A phenylalanine on one helix of the target, a bacterial lipoyl-binding domain-containing protein, lies against the starting nanobody's framework and all three of its binding loops (CDRs).

Target: MFRVPGNPQIYFNENDCWAYVIGNRARIGVTDFVQQNLSDILYFTPPEIGAEIDQFGEVGEIESSKSVFELISPVTGKVISVNKTLEQKPELINENPYESGWVAEIELTDFESDKELLIGFDKYFEIIKKKVEDLNG

Starting nanobody: QVQLVESGGGLVQPGRSLRLSCAASGYTISGYLMAWYRQAPGKQRELVASIIIPEFTSYADSVKGRFTISRDNGKNTVYLQMNSLKPEDTAVYYCNVVVKNYWGQGTQVTVSS

A model of the two together, with the target as the first chain:
Amino acid sequence: MFRVPGNPQIYFNENDCWAYVIGNRARIGVTDFVQQNLSDILYFTPPEIGAEIDQFGEVGEIESSKSVFELISPVTGKVISVNKTLEQKPELINENPYESGWVAEIELTDFESDKELLIGFDKYFEIIKKKVEDLNG
Amino acid sequence: QVQLVESGGGLVQPGRSLRLSCAASGYTISGYLMAWYRQAPGKQRELVASIIIPEFTSYADSVKGRFTISRDNGKNTVYLQMNSLKPEDTAVYYCNVVVKNYWGQGTQVTVSS
């Protein structure tokens, strides 16, 4: 993962997607809870580059042998790139979901408003811990 | 099969430092959410520190400024640097792979004069 100037921050939504925000851009992906739950990931269907995405709009799809997961964007903006490596190595989402397993990069257009509905690391940790306990302990 | 082995505990005087290690085998922990918990006698297990990547860490209020969680992905290991130890830090310390709900056996830290 390449770092750009700015003060990096990570945010989450309730759909287990993260946004790593630096300046006016964000990379997005799924949490390690999602990849654990899906097991081996076989395909990633990216959004179109140039697409305009609303906060909580669909921004791609991950398919495993067990099920399909719709990525729900934490942020509003325009898709400016997708992680091409996932075309041939979708297992990067399993192996390193928060770094090399990123899925799309969004040019932010409404982040100050979006941020009000997002979840920080401390609160997300509580949510993920409870989800893991509810599944099987 | 995942195995987590904590080490580095011991008996120390107040104000001293210890560094705990958690070595994972049977599973690569790179890029995953990891946590340290502790449990004192007669108390519930409590979260001490957590880490996703080096820039994104979190700490219990009682240890902020004194403890530092870190990781070395090349060694498949997570660390807890514990400075300025107090008697209240006496506990068994456990590391945890959060999404797997896997726990180590724990390492005893005792802070006493």

That phenylalanine is the target's F125. Numbering runs sequentially along each chain, without an antibody scheme. Every structure and outcome here is computed, with no laboratory measurement behind it. Each variant is compared with the baseline, the best design so far.

## F56L

The binder's F56, in CDR2, rests against target P8, Q9, I10 and Y20. Is leucine likely to improve, impair or maintain binding?

Result: It likely maintains it, and the baseline stays. L56 touches only I10, so a smaller hydrophobic group appears sufficient.

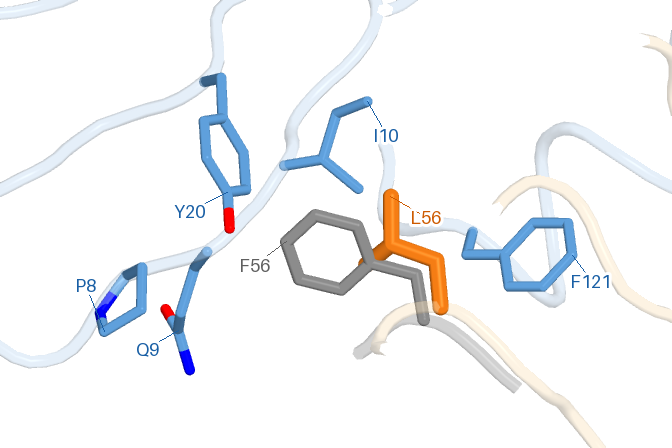
F56L near target P8, I10 and Y20, with the old side chain gray, the new one orange and the target blue. Only one of the repeated predictions is pictured each time, with dashes for its possible hydrogen bonds; the text goes by what most predictions agree on, which may be fewer bonds.

## S30Y/L33W/I52E

In CDR1, binder S30 grazes target E95, while L33 meets F121 and F125. In CDR2, I52 contacts target Y98 and F121. Do these substitutions improve the modelled fit?

Result: No, predicted binding worsens sharply, with no reliable pose. A charge between aromatic rings could be costly, as could tryptophan's bulk, but their effects cannot be separated.

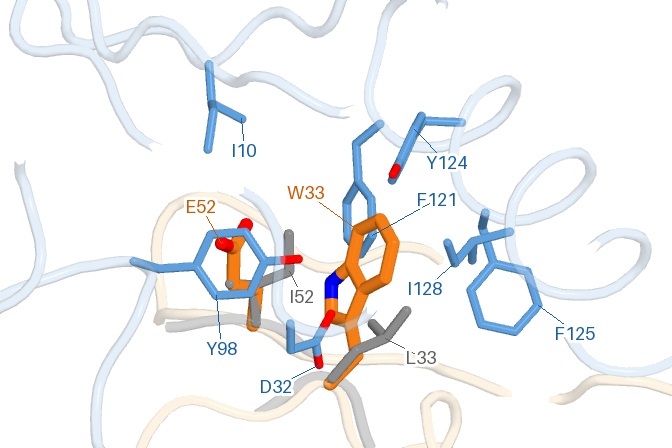
L33W/I52E on the baseline pose, near target Y98, F121 and F125.

## I52F/I53D/V98P

Binder I52 contacts target Y98 and F121, I53 meets E99, and V98 in CDR3 touches F125. Does this trio reduce predicted affinity?

Result: Yes, steeply, leaving no credible pose. Crowding at 52, repulsion from target E99 or a proline-distorted loop could each contribute.

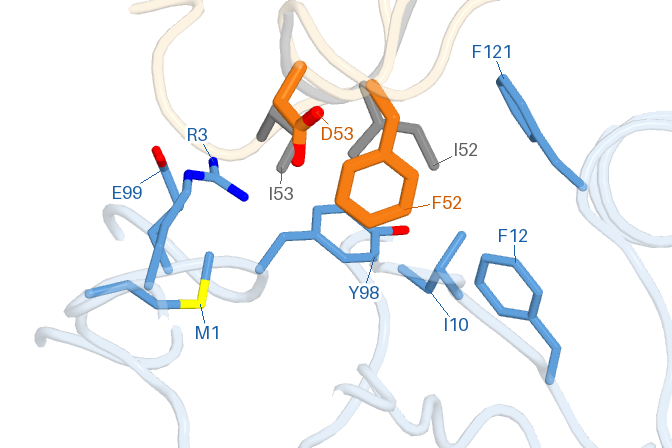
I52F/I53D on the baseline pose, near target Y98, E99 and F121.

## I52Y

What is expected when only the binder's I52, beside target Y98 and F121, becomes tyrosine?

Result: Binding is likely much impaired, and the pose is uncertain. The space between those rings may be too tight for another.

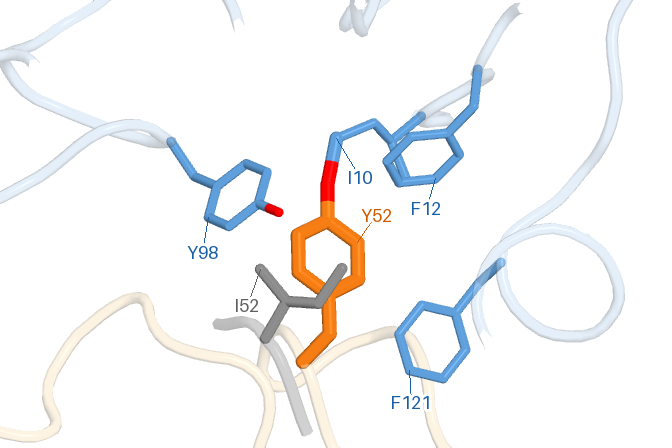
I52Y beside target Y98 and F121.

## A35Y/V98I/V99L

Binder A35 and V98 touch target F125, while V99 lies against target D32 and F33. Do larger side chains improve the modelled fit?

Result: No, predicted binding is about unchanged, so the baseline stays. Y35 still meets F125, I98 adds target K129, and L99 adds I128 and a backbone hydrogen bond to Q36. Binder Y32 loses hydrogen bonds, perhaps offsetting the gains.

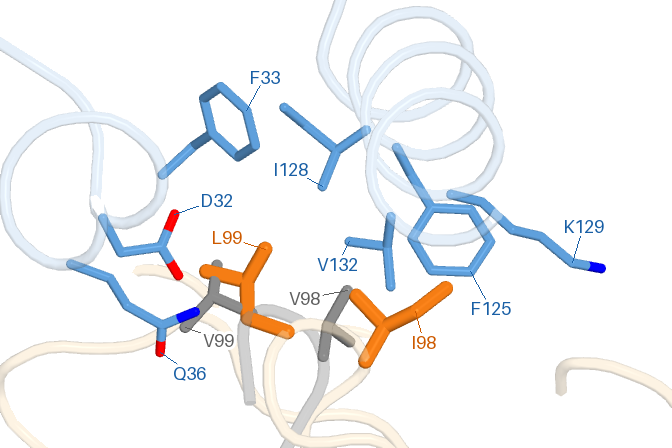
V98I/V99L near target F33, F125, I128 and K129.

## V98W

Does tryptophan in place of binder V98, against target F125, reduce predicted affinity?

Result: Yes, it seems to decrease, and no dependable pose emerges. Isoleucine was tolerated in the previous combination, so the double ring is probably too large.

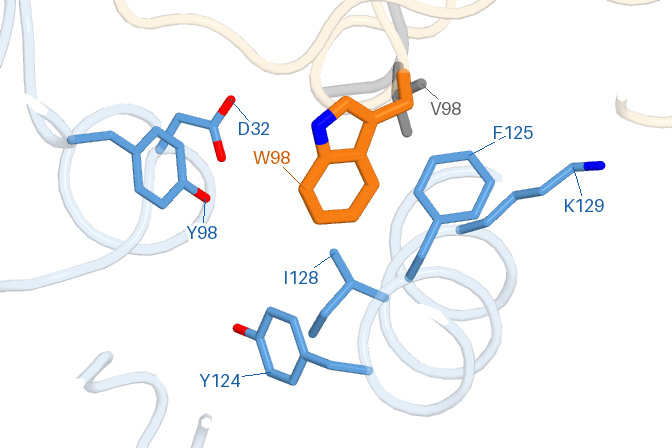
V98W near target F125, I128 and K129.

## V99R

Binder V99 contacts target D32 and F33. How is arginine likely to affect binding?

Result: It likely impairs it severely, with no trustworthy pose. Although arginine can pair with aspartate, this spot seems to suit compact nonpolar groups.

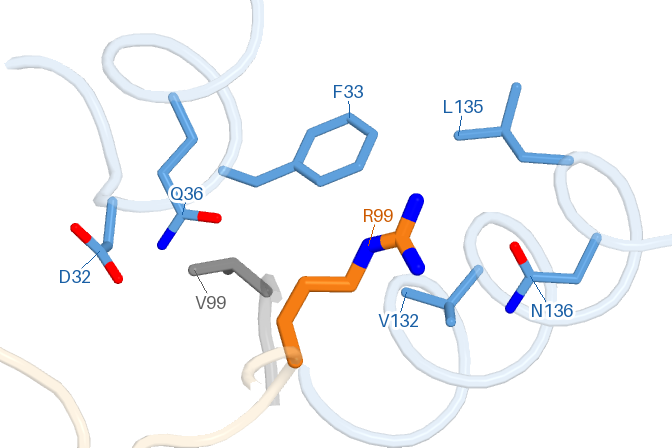
V99R near target D32, F33 and Q36.

## V99Y

Does tyrosine improve on binder V99's modelled fit against target D32 and F33?

Result: No, predicted binding is far worse, again without a settled pose. Alongside the arginine and leucine variants, this suggests limited room for long or polar side chains.

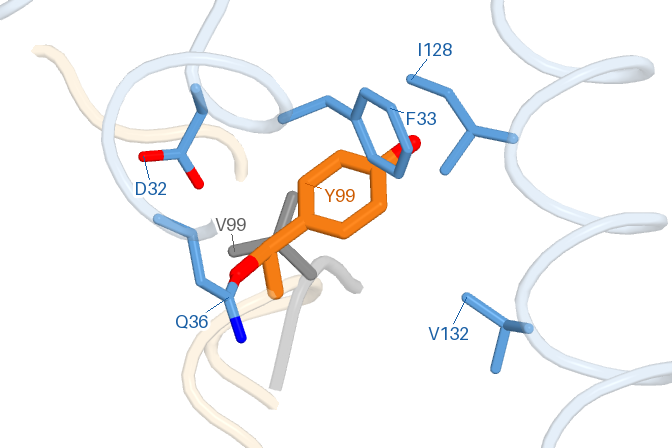
V99Y near target D32, F33 and I128.

## L33F/I53L/K100L

Binder L33 touches target F121 and F125, and its backbone hydrogen-bonds to D32. Binder I53 meets target E99, and K100 meets Q36. Do these substitutions reduce predicted affinity?

Result: No, it seems to increase, and all three enter the baseline. Binder F33 keeps the old contacts and adds target F12 and Y124, L53 adds Y20 and Y98, and L100 still meets Q36. Fuller packing among the aromatic rings is a plausible cause, though no single substitution can be credited.

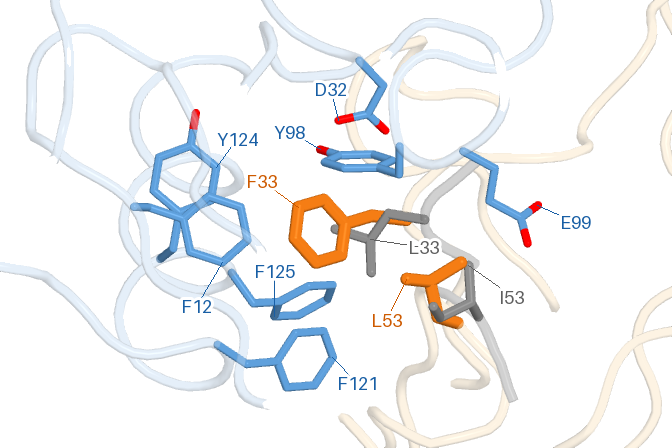
L33F/I53L among target F12, Y98, F121, Y124 and F125.

## I52V

What is expected from trimming binder I52, against target Y98 and F121, to valine?

Result: Binding is likely maintained, and isoleucine stays. Valine keeps both contacts, consistent with a preference for small aliphatic groups.

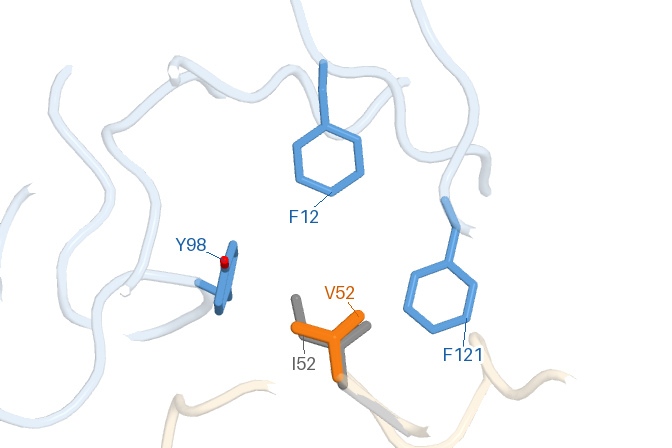
I52V beside target Y98 and F121.

## S58D

Binder S58, in CDR2, touches target F121 and hydrogen-bonds to D122. Does aspartate improve the modelled fit?

Result: No, predicted binding worsens. D58 still touches F121, but the hydrogen bond gives way to neighboring negative charges, which probably repel.

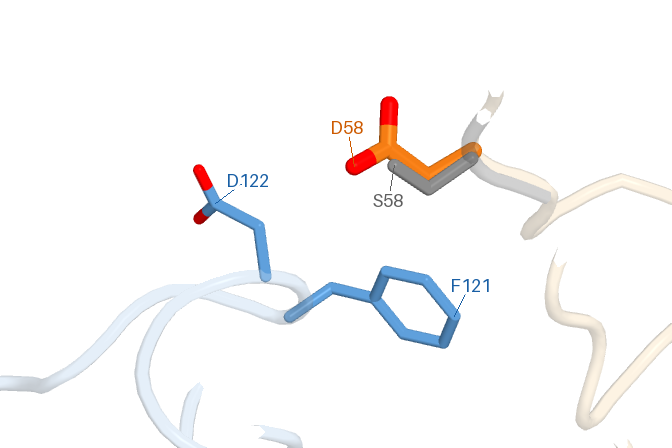
S58D beside target F121 and D122.

## S50D

Binder S50, in CDR2, sits against target F125. Does aspartate reduce predicted affinity?

Result: Yes, greatly, and the pose becomes unreliable. Burying a charge against the ring probably strips away water without supplying a partner.

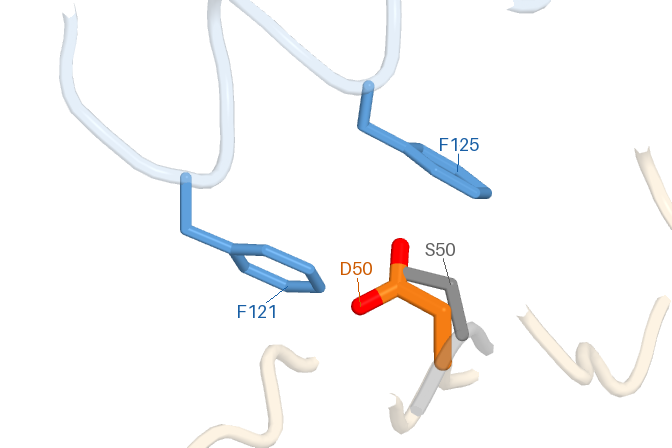
S50D near target F121 and F125.

## F56Y

Binder F56 now contacts target P8, Q9, I10, Y20 and F121. What is an added hydroxyl likely to do?

Result: It likely impairs binding severely. Y56 loses P8 and F121, but leucine earlier lost more contacts harmlessly, so contacts alone do not explain this. The hydroxyl may be poorly accommodated.

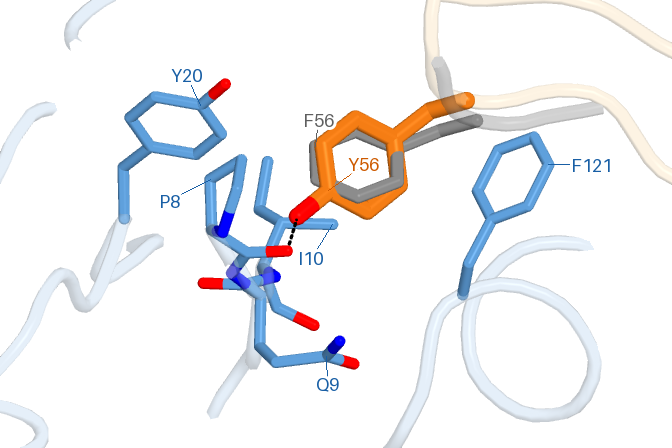
F56Y near target P8, I10, Y20 and F121.

## Y32Q

Binder Y32, in CDR1, touches target D32 and hydrogen-bonds to Q35 and Q36. Does glutamine improve the modelled fit?

Result: No, predicted binding is about the same, and tyrosine stays. Q32 keeps only the D32 contact, suggesting those hydrogen bonds contribute little.

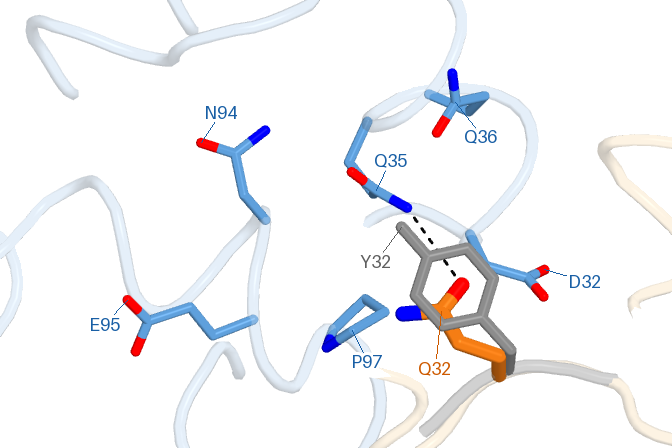
Y32Q near target D32, Q35 and Q36.

## G31N

Binder G31, in CDR1, only brushes target D32, N96, P97 and Y98. Does asparagine reduce predicted affinity?

Result: No, it seems to rise greatly, and G31N joins the baseline. N31 hydrogen-bonds to target N96 and E99, while binder S30 gains a backbone hydrogen bond with E95. These bonds probably anchor CDR1 to the target's polar loop.

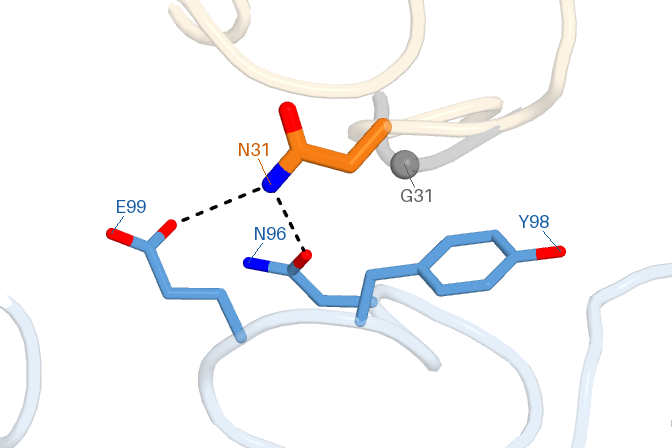
G31N beside target N96, Y98 and E99.

## I52V/L100Y/N101H

Binder I52 contacts target Y98 and F121. In CDR3, L100 meets target Q36 and N101 meets V132. How is this combination likely to affect binding?

Result: It likely impairs it greatly, leaving no convincing pose. I52V alone was neutral on the previous baseline, so suspicion falls on the CDR3 substitutions, individually or together.

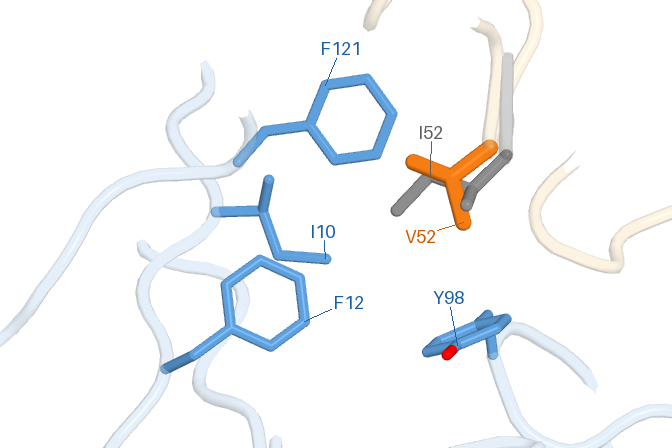
I52V near target F12, Y98 and F121.

## F33D/L53I/V99T

Binder F33 nestles among target F12, Y98, F121, Y124, F125 and I128. Binder L53 touches target Y20 and Y98, and V99 meets target D32, F33 and Q36. Do these substitutions improve the modelled fit?

Result: No, predicted binding is far worse, with no reliable pose. A charge in the aromatic cluster is the likeliest cause, though it is not tested alone.

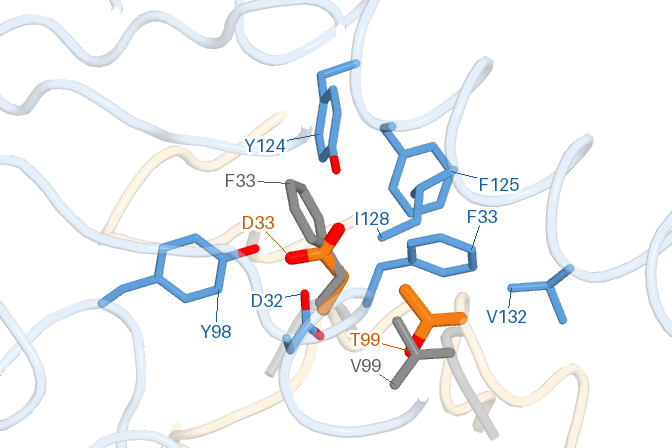
F33D/V99T on the baseline pose, near target F33, Y98, Y124 and F125.

## What the predictions favor

The best design carries G31N/L33F/I53L/K100L. It has a confidently modelled interface and is predicted to bind far better than the starting nanobody.

Final nanobody: QVQLVESGGGLVQPGRSLRLSCAASGYTISNYFMAWYRQAPGKQRELVASIILPEFTSYADSVKGRFTISRDNGKNTVYLQMNSLKPEDTAVYYCNVVVLNYWGQGTQVTVSS

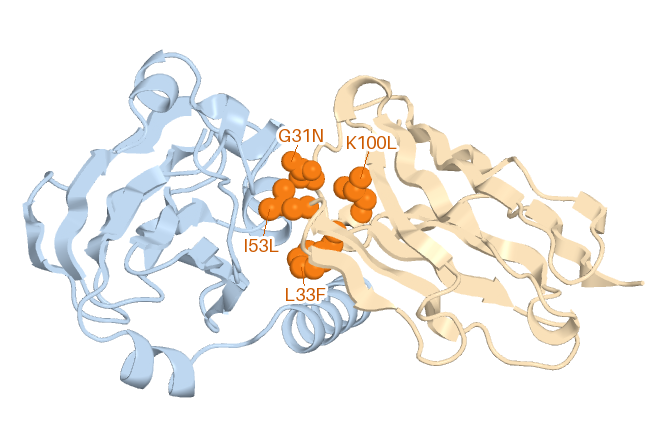
The final complex, with the target pale blue, the binder pale orange and substituted side chains as orange spheres.

The predictions favor a closely fitted, mostly nonpolar surface over the target's Y98, F121 and F125. On the binder, that means phenylalanine at 33, which arrived together with leucines at 53 and 100, isoleucine or valine at 52, and modest aliphatic side chains at 98 and 99. Position 56 accepts phenylalanine or leucine.

Polar groups are favored where they find partners: asparagine at 31 for target N96 and E99, and serine at 58 for target D122. The predictions argue against aspartate at binder positions 50 and 58, tyrosine at 52, 56 and 99, tryptophan at 98, and arginine at 99.